Editing a nanobody against bacterial thioredoxin

The target was bacterial thioredoxin, a small redox protein: MATVTVTEKTFNKTIEKGVTLIDFWATWCPPCQMQSPVLEELSNDLEGKVTIGKVDVDQEQNLAAQYQIQSIPTLLIFKDGQLVQSLVGFNPKPNLENVLAQYM

The starting design was a 118-residue nanobody: EVQLLESGGGEVQPGGSLRLSCAASGFTFSSYYMHWYRQAPGKQREWVSTITDDGSTYYAESVKGRFTISRDNAKNTLYLQMSSLRAEDTAVYYCARRLGDSLVGKVWGQGTLVTVKP

Co-folded model of the target and the binder:
Amino acid sequence: MATVTVTEKTFNKTIEKGVTLIDFWATWCPPCQMQSPVLEELSNDLEGKVTIGKVDVDQEQNLAAQYQIQSIPTLLIFKDGQLVQSLVGFNPKPNLENVLAQYM
Amino acid sequence: EVQLLESGGGEVQPGGSLRLSCAASGFTFSSYYMHWYRQAPGKQREWVSTITDDGSTYYAESVKGRFTISRDNAKNTLYLQMSSLRAEDTAVYYCARRLGDSLVGKVWGQGTLVTVKP
């Protein structure tokens, strides 16, 4: 399953149940470009277990403001609609696997 | 004091070209990502293009192949070369700076108007 594009309109539905990782990113952000293939691989590996969504901060300025995103990439992890962890900067696949396992 | 002053806007016919400039002062220009945004009447300000501190360039899909962003760090100047202009490119164009991937502390210029006559 590929990563999902998330907007202000779809955000609440996307995070409401299970474990969801939301990547706040922008096209012009080099570490975000490094993060993207890691998240695609992770989304495939964890299909049915974790939802991985991406929020473009230039398109979704209100969401970025709502969660006080100060730098990108920032990965937010939700469990059943509740924010449980925030990771700032590039995160390699093994780190994300370890962090996500805590909430599964 | 950080200042960004855009220039080079004007009226142009469809298919025409313009070069926008943004003169920067009050900060270490070479250390910052520089961006172009635009705002058409009645629309939200939209991202157009970015050049990073190391010179990597990025473009919105709507302008790829027609616009070229560049910088001259010796002159503290950001450029946007626009070609094959269309009516939908009509907007006020703003330059902005950011420190790397930070979303805080963005500084805007006052804008320069580009009008592409239908």

Residues are numbered sequentially along each chain, without an antibody numbering scheme. All structures and binding effects here were computed and would need confirming by experiment.

The starting binder gathered around target Trp28, touching it with Tyr33 and His35 of CDR1, framework Trp47, Thr50 and Tyr58 of CDR2, and Arg98 and Leu103 of CDR3. Binder Asp101 and Leu103 made backbone-to-backbone hydrogen bonds with target Ile72 and Gln70, respectively, and framework Tyr37 hydrogen-bonded to target Asp58.

In trial 1, Leu103→Val/Val104→Leu in CDR3 appeared detrimental to predicted binding. Leu103 had lain against target Trp28, Val57, Ile69, Gln70 and Ile72, and Val104 against target Gln70. The variant could not be placed reliably. A shorter valine may underfill that largely hydrophobic patch, though neither edit was tested alone.

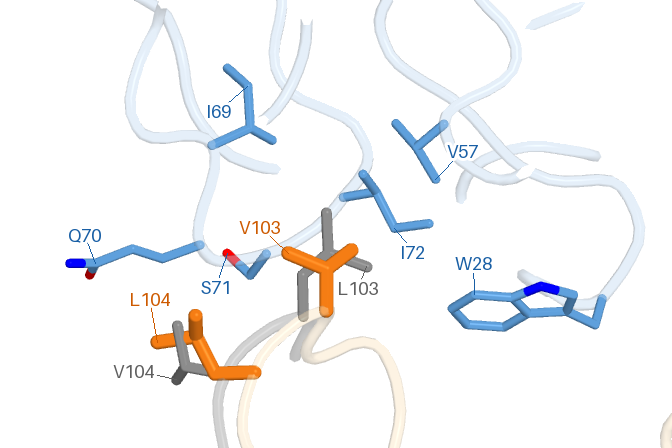
Leu103→Val/Val104→Leu, with old side chains in gray, new ones in orange, and target residues including Trp28, Ile69 and Gln70 in blue. In every panel, a dashed line is a polar contact in that particular model; the text goes by what most predictions agree on, which may be fewer bonds.

In trial 2, the Thr52→Tyr variant's predicted affinity decreased sharply from that of the starting design. This CDR2 threonine had only grazed target Trp28, and no dependable pose emerged for the variant. There may be too little room there for an aromatic ring.

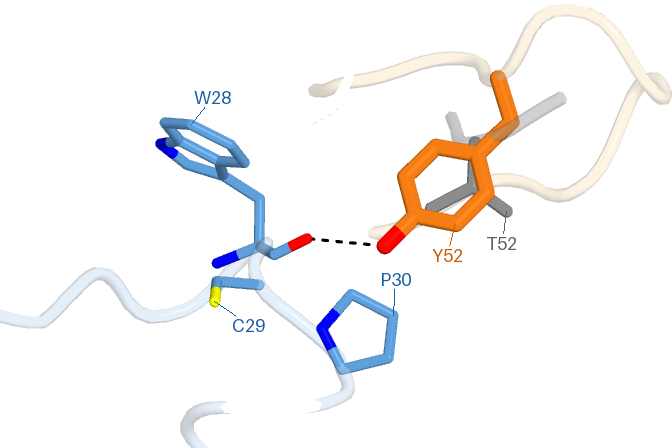
Thr52→Tyr beside target Trp28, Cys29 and Pro30.

For trial 3, our calculations indicated that His35→Met strongly disfavored complex formation. The histidine had rested against target Trp28, while the methionine's contacts remained uncertain. A flexible chain may be a poor substitute for a flat, polar ring next to the indole.

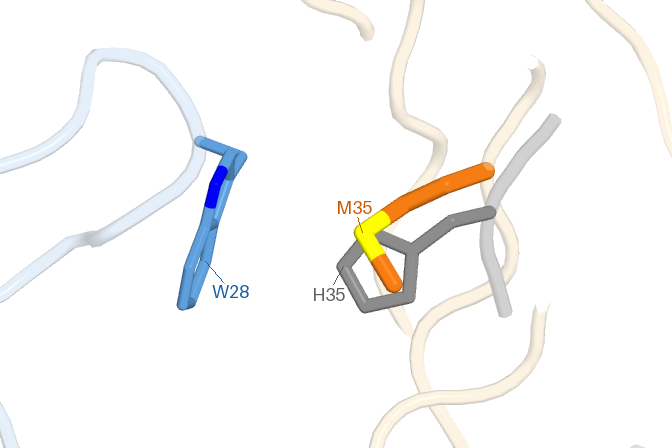
His35→Met beside target Trp28.

With Tyr33→Phe/Ser102→Glu in trial 4, the complex was expected to form less readily. Tyr33 had contacted target Trp28 and Pro30, and Ser102 in CDR3 had brushed target Gln70 and Ser71. With two edits and no trustworthy pose, the lost tyrosine hydroxyl could not be separated from the added negative charge.

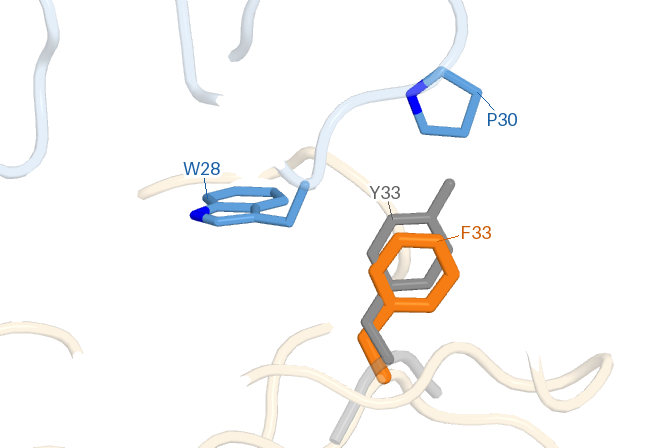
Tyr33→Phe with target Trp28 and Pro30.

In trial 5, Tyr33→Trp/Thr52→Tyr/Val104→Arg seemed to leave computed affinity much lower. The edits enlarged two side chains near target Trp28 and put a charge where valine had met target Gln70. The new arrangement was unresolved, but Thr52→Tyr had been costly alone and may have been so again.

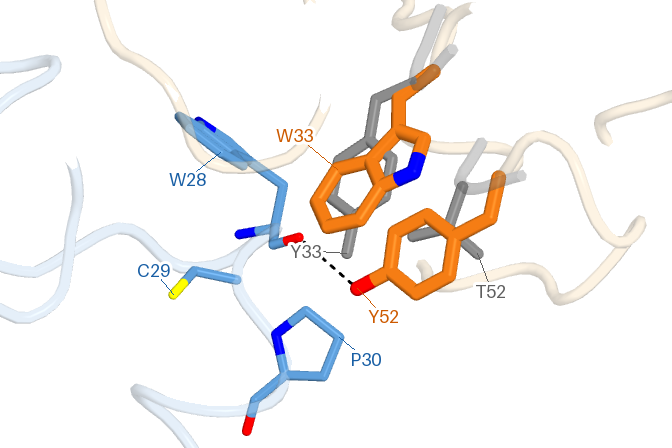
Tyr33→Trp/Thr52→Tyr near target Trp28, Cys29 and Pro30.

In trial 6, Tyr58→Phe/Arg98→His/Asp101→Gly appeared to weaken modelled binding. Binder Tyr58 had touched target Thr27 and Trp28, Arg98 the same tryptophan, and Asp101 target Cys29, Pro31 and Ile72. Glycine removes side-chain packing and can loosen a loop, but the variant's placement was too uncertain to single out a cause.

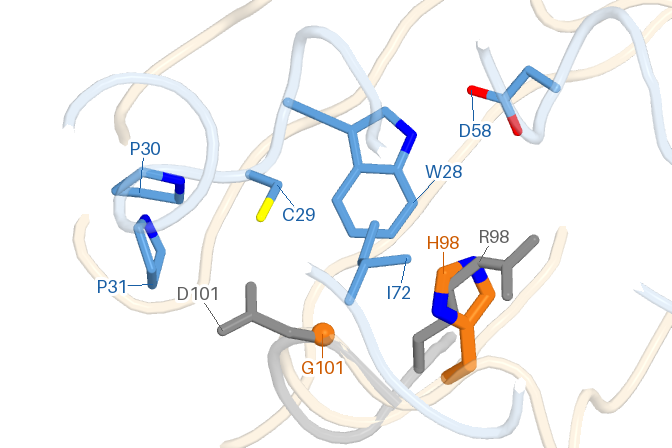
Arg98→His/Asp101→Gly with target Trp28, Pro31, Asp58 and Ile72.

In trial 7, the Tyr33→Phe/Leu103→His/Val104→Ser variant's predicted affinity fell steeply, and it settled into no convincing pose. Two hydrophobic CDR3 side chains had become polar. Losing leucine beside target Val57, Ile69 and Ile72 was a plausible cause, though not an isolated one. The starting design remained the best design so far.

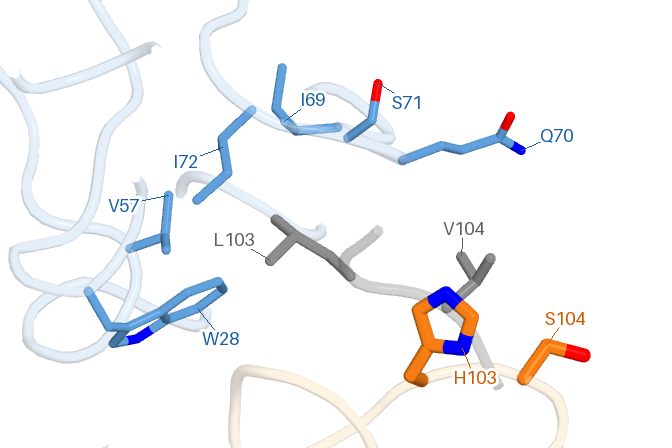
Leu103→His/Val104→Ser laid onto the earlier design's pose, near target Val57, Ile69, Gln70 and Ile72.

For trial 8, our calculations indicated that Tyr33→Phe/Arg98→Gln/Asp101→Phe favored complex formation. Phe101 kept the aspartate's contacts and backbone hydrogen bond, and also reached target Trp28 and Pro30. Phe33 and Gln98 both stayed against target Trp28, although Phe33 lost target Pro30. Replacing a charge with a ring on this nonpolar surface may have helped, but the gain belonged to the three edits together. All were carried forward.

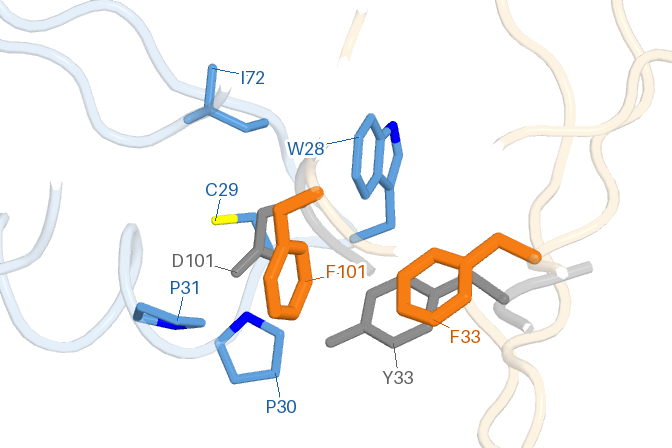
Tyr33→Phe/Asp101→Phe with target Trp28, Cys29, Pro30, Pro31 and Ile72.

With Gln98→Arg/Leu99→Lys added in trial 9, the complex was predicted to form more readily. The restored Arg98 still lay against target Trp28 and made a salt bridge with target Asp58, which neutral glutamine cannot do. Neither residue at binder position 99 touched the target consistently. The bridge was the likeliest explanation, but Arg98 had not shown it in the starting design, so Lys99 or the earlier edits may have contributed indirectly. This became the best design so far.

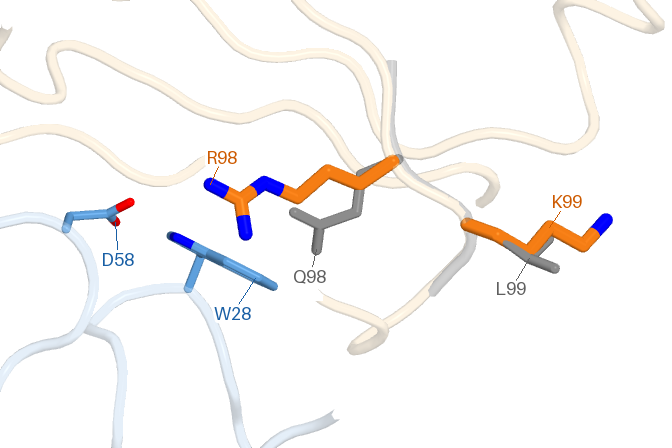
Gln98→Arg/Leu99→Lys with target Trp28 and Asp58.

In trial 10, Phe33→Met/His35→Met seemed to leave modelled affinity far below that of the trial 9 design. Both CDR1 rings had pressed against target Trp28, and the methionines could not be located with confidence. The result echoed His35→Met alone, so it said little about methionine at position 33.

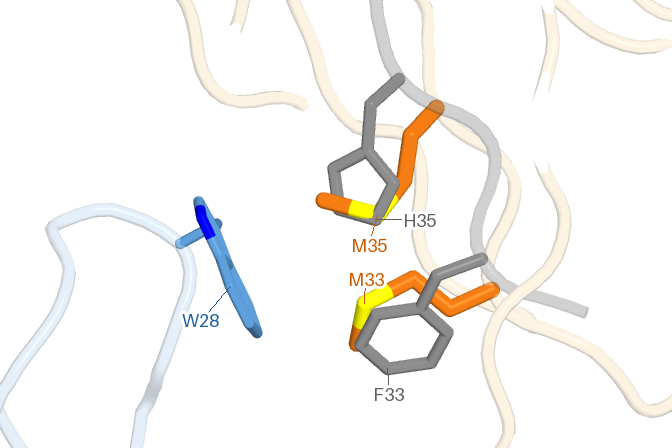
Phe33→Met/His35→Met beside target Trp28.

In trial 11, Asp53→Ser/Phe101→Asp/Ser102→Tyr appeared highly detrimental to predicted binding. Asp101 retained the contact and backbone bond with target Ile72 but gave up the target stretch from Trp28 to Pro31. Tyr102 leaned on target Ser71, which the serine had only skimmed, and CDR2 position 53 had no lasting contact before or after. The lost packing probably outweighed anything the tyrosine added.

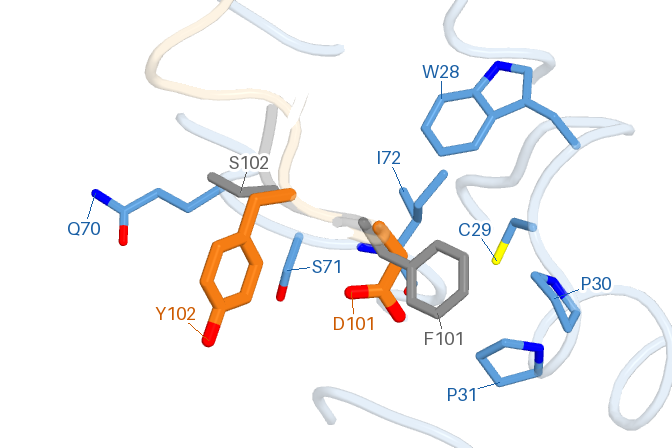
Phe101→Asp/Ser102→Tyr with target Trp28, Pro31, Ser71 and Ile72.

In trial 12, the Phe33→His/Phe101→Asp/Ser102→Tyr variant's computed affinity decreased greatly. Two phenylalanines bordering target Trp28 had become polar residues, and no reliable pose remained to inspect. The edits shared with trial 11 suggested a common cause.

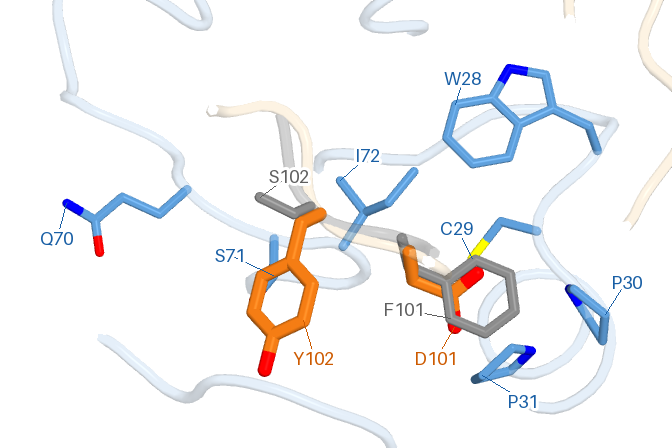
Phe101→Asp/Ser102→Tyr near target residues Trp28 to Pro31 and Gln70 to Ile72.

For trial 13, our calculations indicated that Phe101→Arg disfavored complex formation. Arginine still touched target Cys29 and Pro31, kept the backbone bond with target Ile72, and added another hydrogen bond to that residue's backbone. However, packing against target Trp28, Pro30 and Ile72 disappeared, as did a backbone hydrogen bond from binder Arg45 to target Gln61. The extra bond apparently did not repay placing a long, charged side chain on a nonpolar patch.

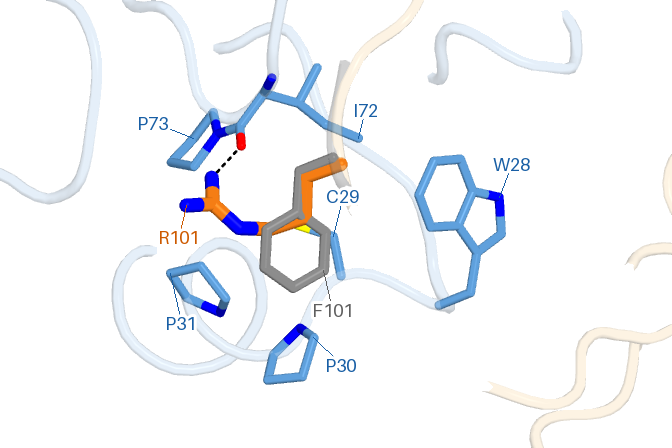
Phe101→Arg with target Cys29, Pro31, Ile72 and Pro73.

With Phe101→Asp alone in trial 14, the complex was expected to form far less readily. Only the packing and backbone bond with target Ile72 survived at this position. This edit was therefore enough to cause a large loss like those in trials 11 and 12, perhaps because a carboxylate is costly to strip of water against proline and cysteine.

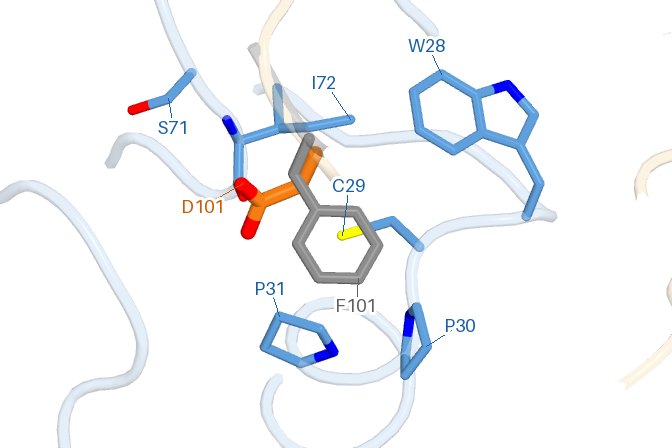
Phe101→Asp with target Trp28, Cys29, Pro30, Pro31 and Ile72.

In trial 15, Phe101→Arg/Leu103→Gln seemed to leave predicted affinity much lower. Together the old side chains had covered the target's Trp28 to Pro31 stretch and its Val57, Ile69 and Ile72 patch, while the new contacts could not be established. The drop exceeded that of Phe101→Arg alone, again suggesting that position 103 suits leucine. The trial 9 design remained the best design so far.

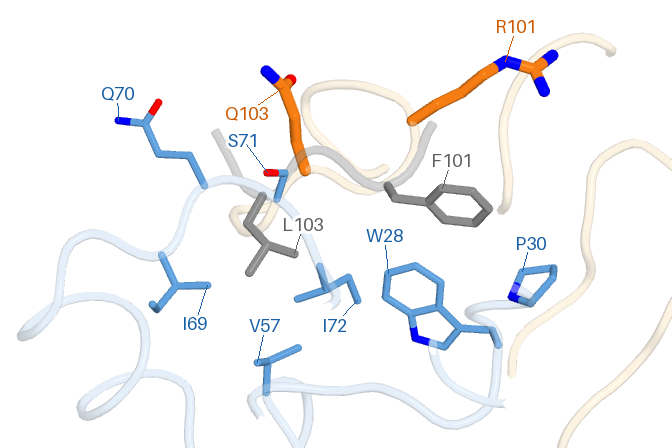
Phe101→Arg/Leu103→Gln near target Trp28, Val57, Ile69 and Ile72.

In trial 16, Phe101→Asn appeared beneficial to predicted binding. Asn101 touched target Cys29, Pro31 and Ile72 and kept the backbone bond. It no longer reached target Trp28 or Pro30, but binder Phe33 regained that proline. The bond from binder Arg45 to target Gln61 was lost here too, so the contacts did not fully explain the gain. Since asparagine resembles aspartate in shape, and both neutral residues outperformed both charged ones, neutrality may matter more here than bulk. The edit was kept.

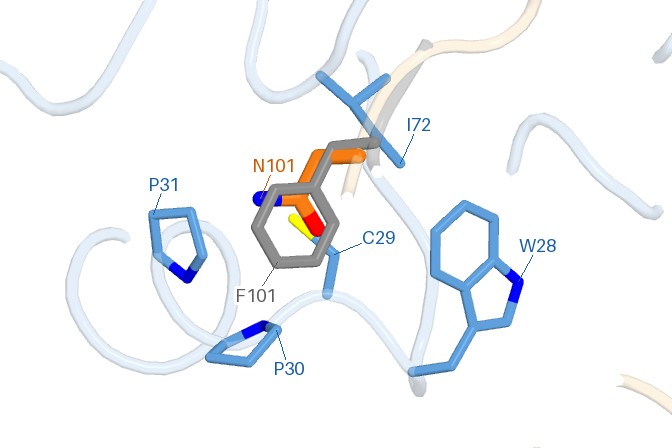
Phe101→Asn with target Trp28, Cys29, Pro30, Pro31 and Ile72.

The best design overall came from trial 16 and differed from the start by Tyr33→Phe/Leu99→Lys/Asp101→Asn: EVQLLESGGGEVQPGGSLRLSCAASGFTFSSYFMHWYRQAPGKQREWVSTITDDGSTYYAESVKGRFTISRDNAKNTLYLQMSSLRAEDTAVYYCARRKGNSLVGKVWGQGTLVTVKP

It was predicted to bind far better than the starting design, with moderate confidence in the modelled interface.

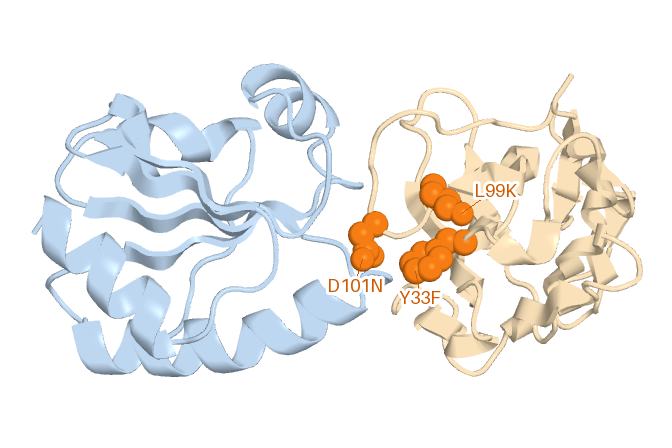
The whole final complex, with the target in pale blue, the binder in pale orange, and the Tyr33→Phe/Leu99→Lys/Asp101→Asn side chains as orange spheres.

Overall, the predictions favored enclosing target Trp28 with rings at binder positions 33, 35, 47 and 58, supported by Thr50. In CDR3 they favored Arg98 paired with target Asp58, leucine at 103 on the hydrophobic patch, and an uncharged side chain at 101, preferably asparagine, against target Cys29 and Pro31. Backbone bonds from positions 101 and 103 held this loop to target Ile72 and Gln70, while framework Tyr37 and Gln44 hydrogen-bonded to target Asp58 and the backbone of target Gln59. The predictions disfavored methionine at binder position 35, tyrosine at 52, and either charge at 101, especially aspartate. They also argued against shorter or polar residues at 103, although that evidence came only from combined edits.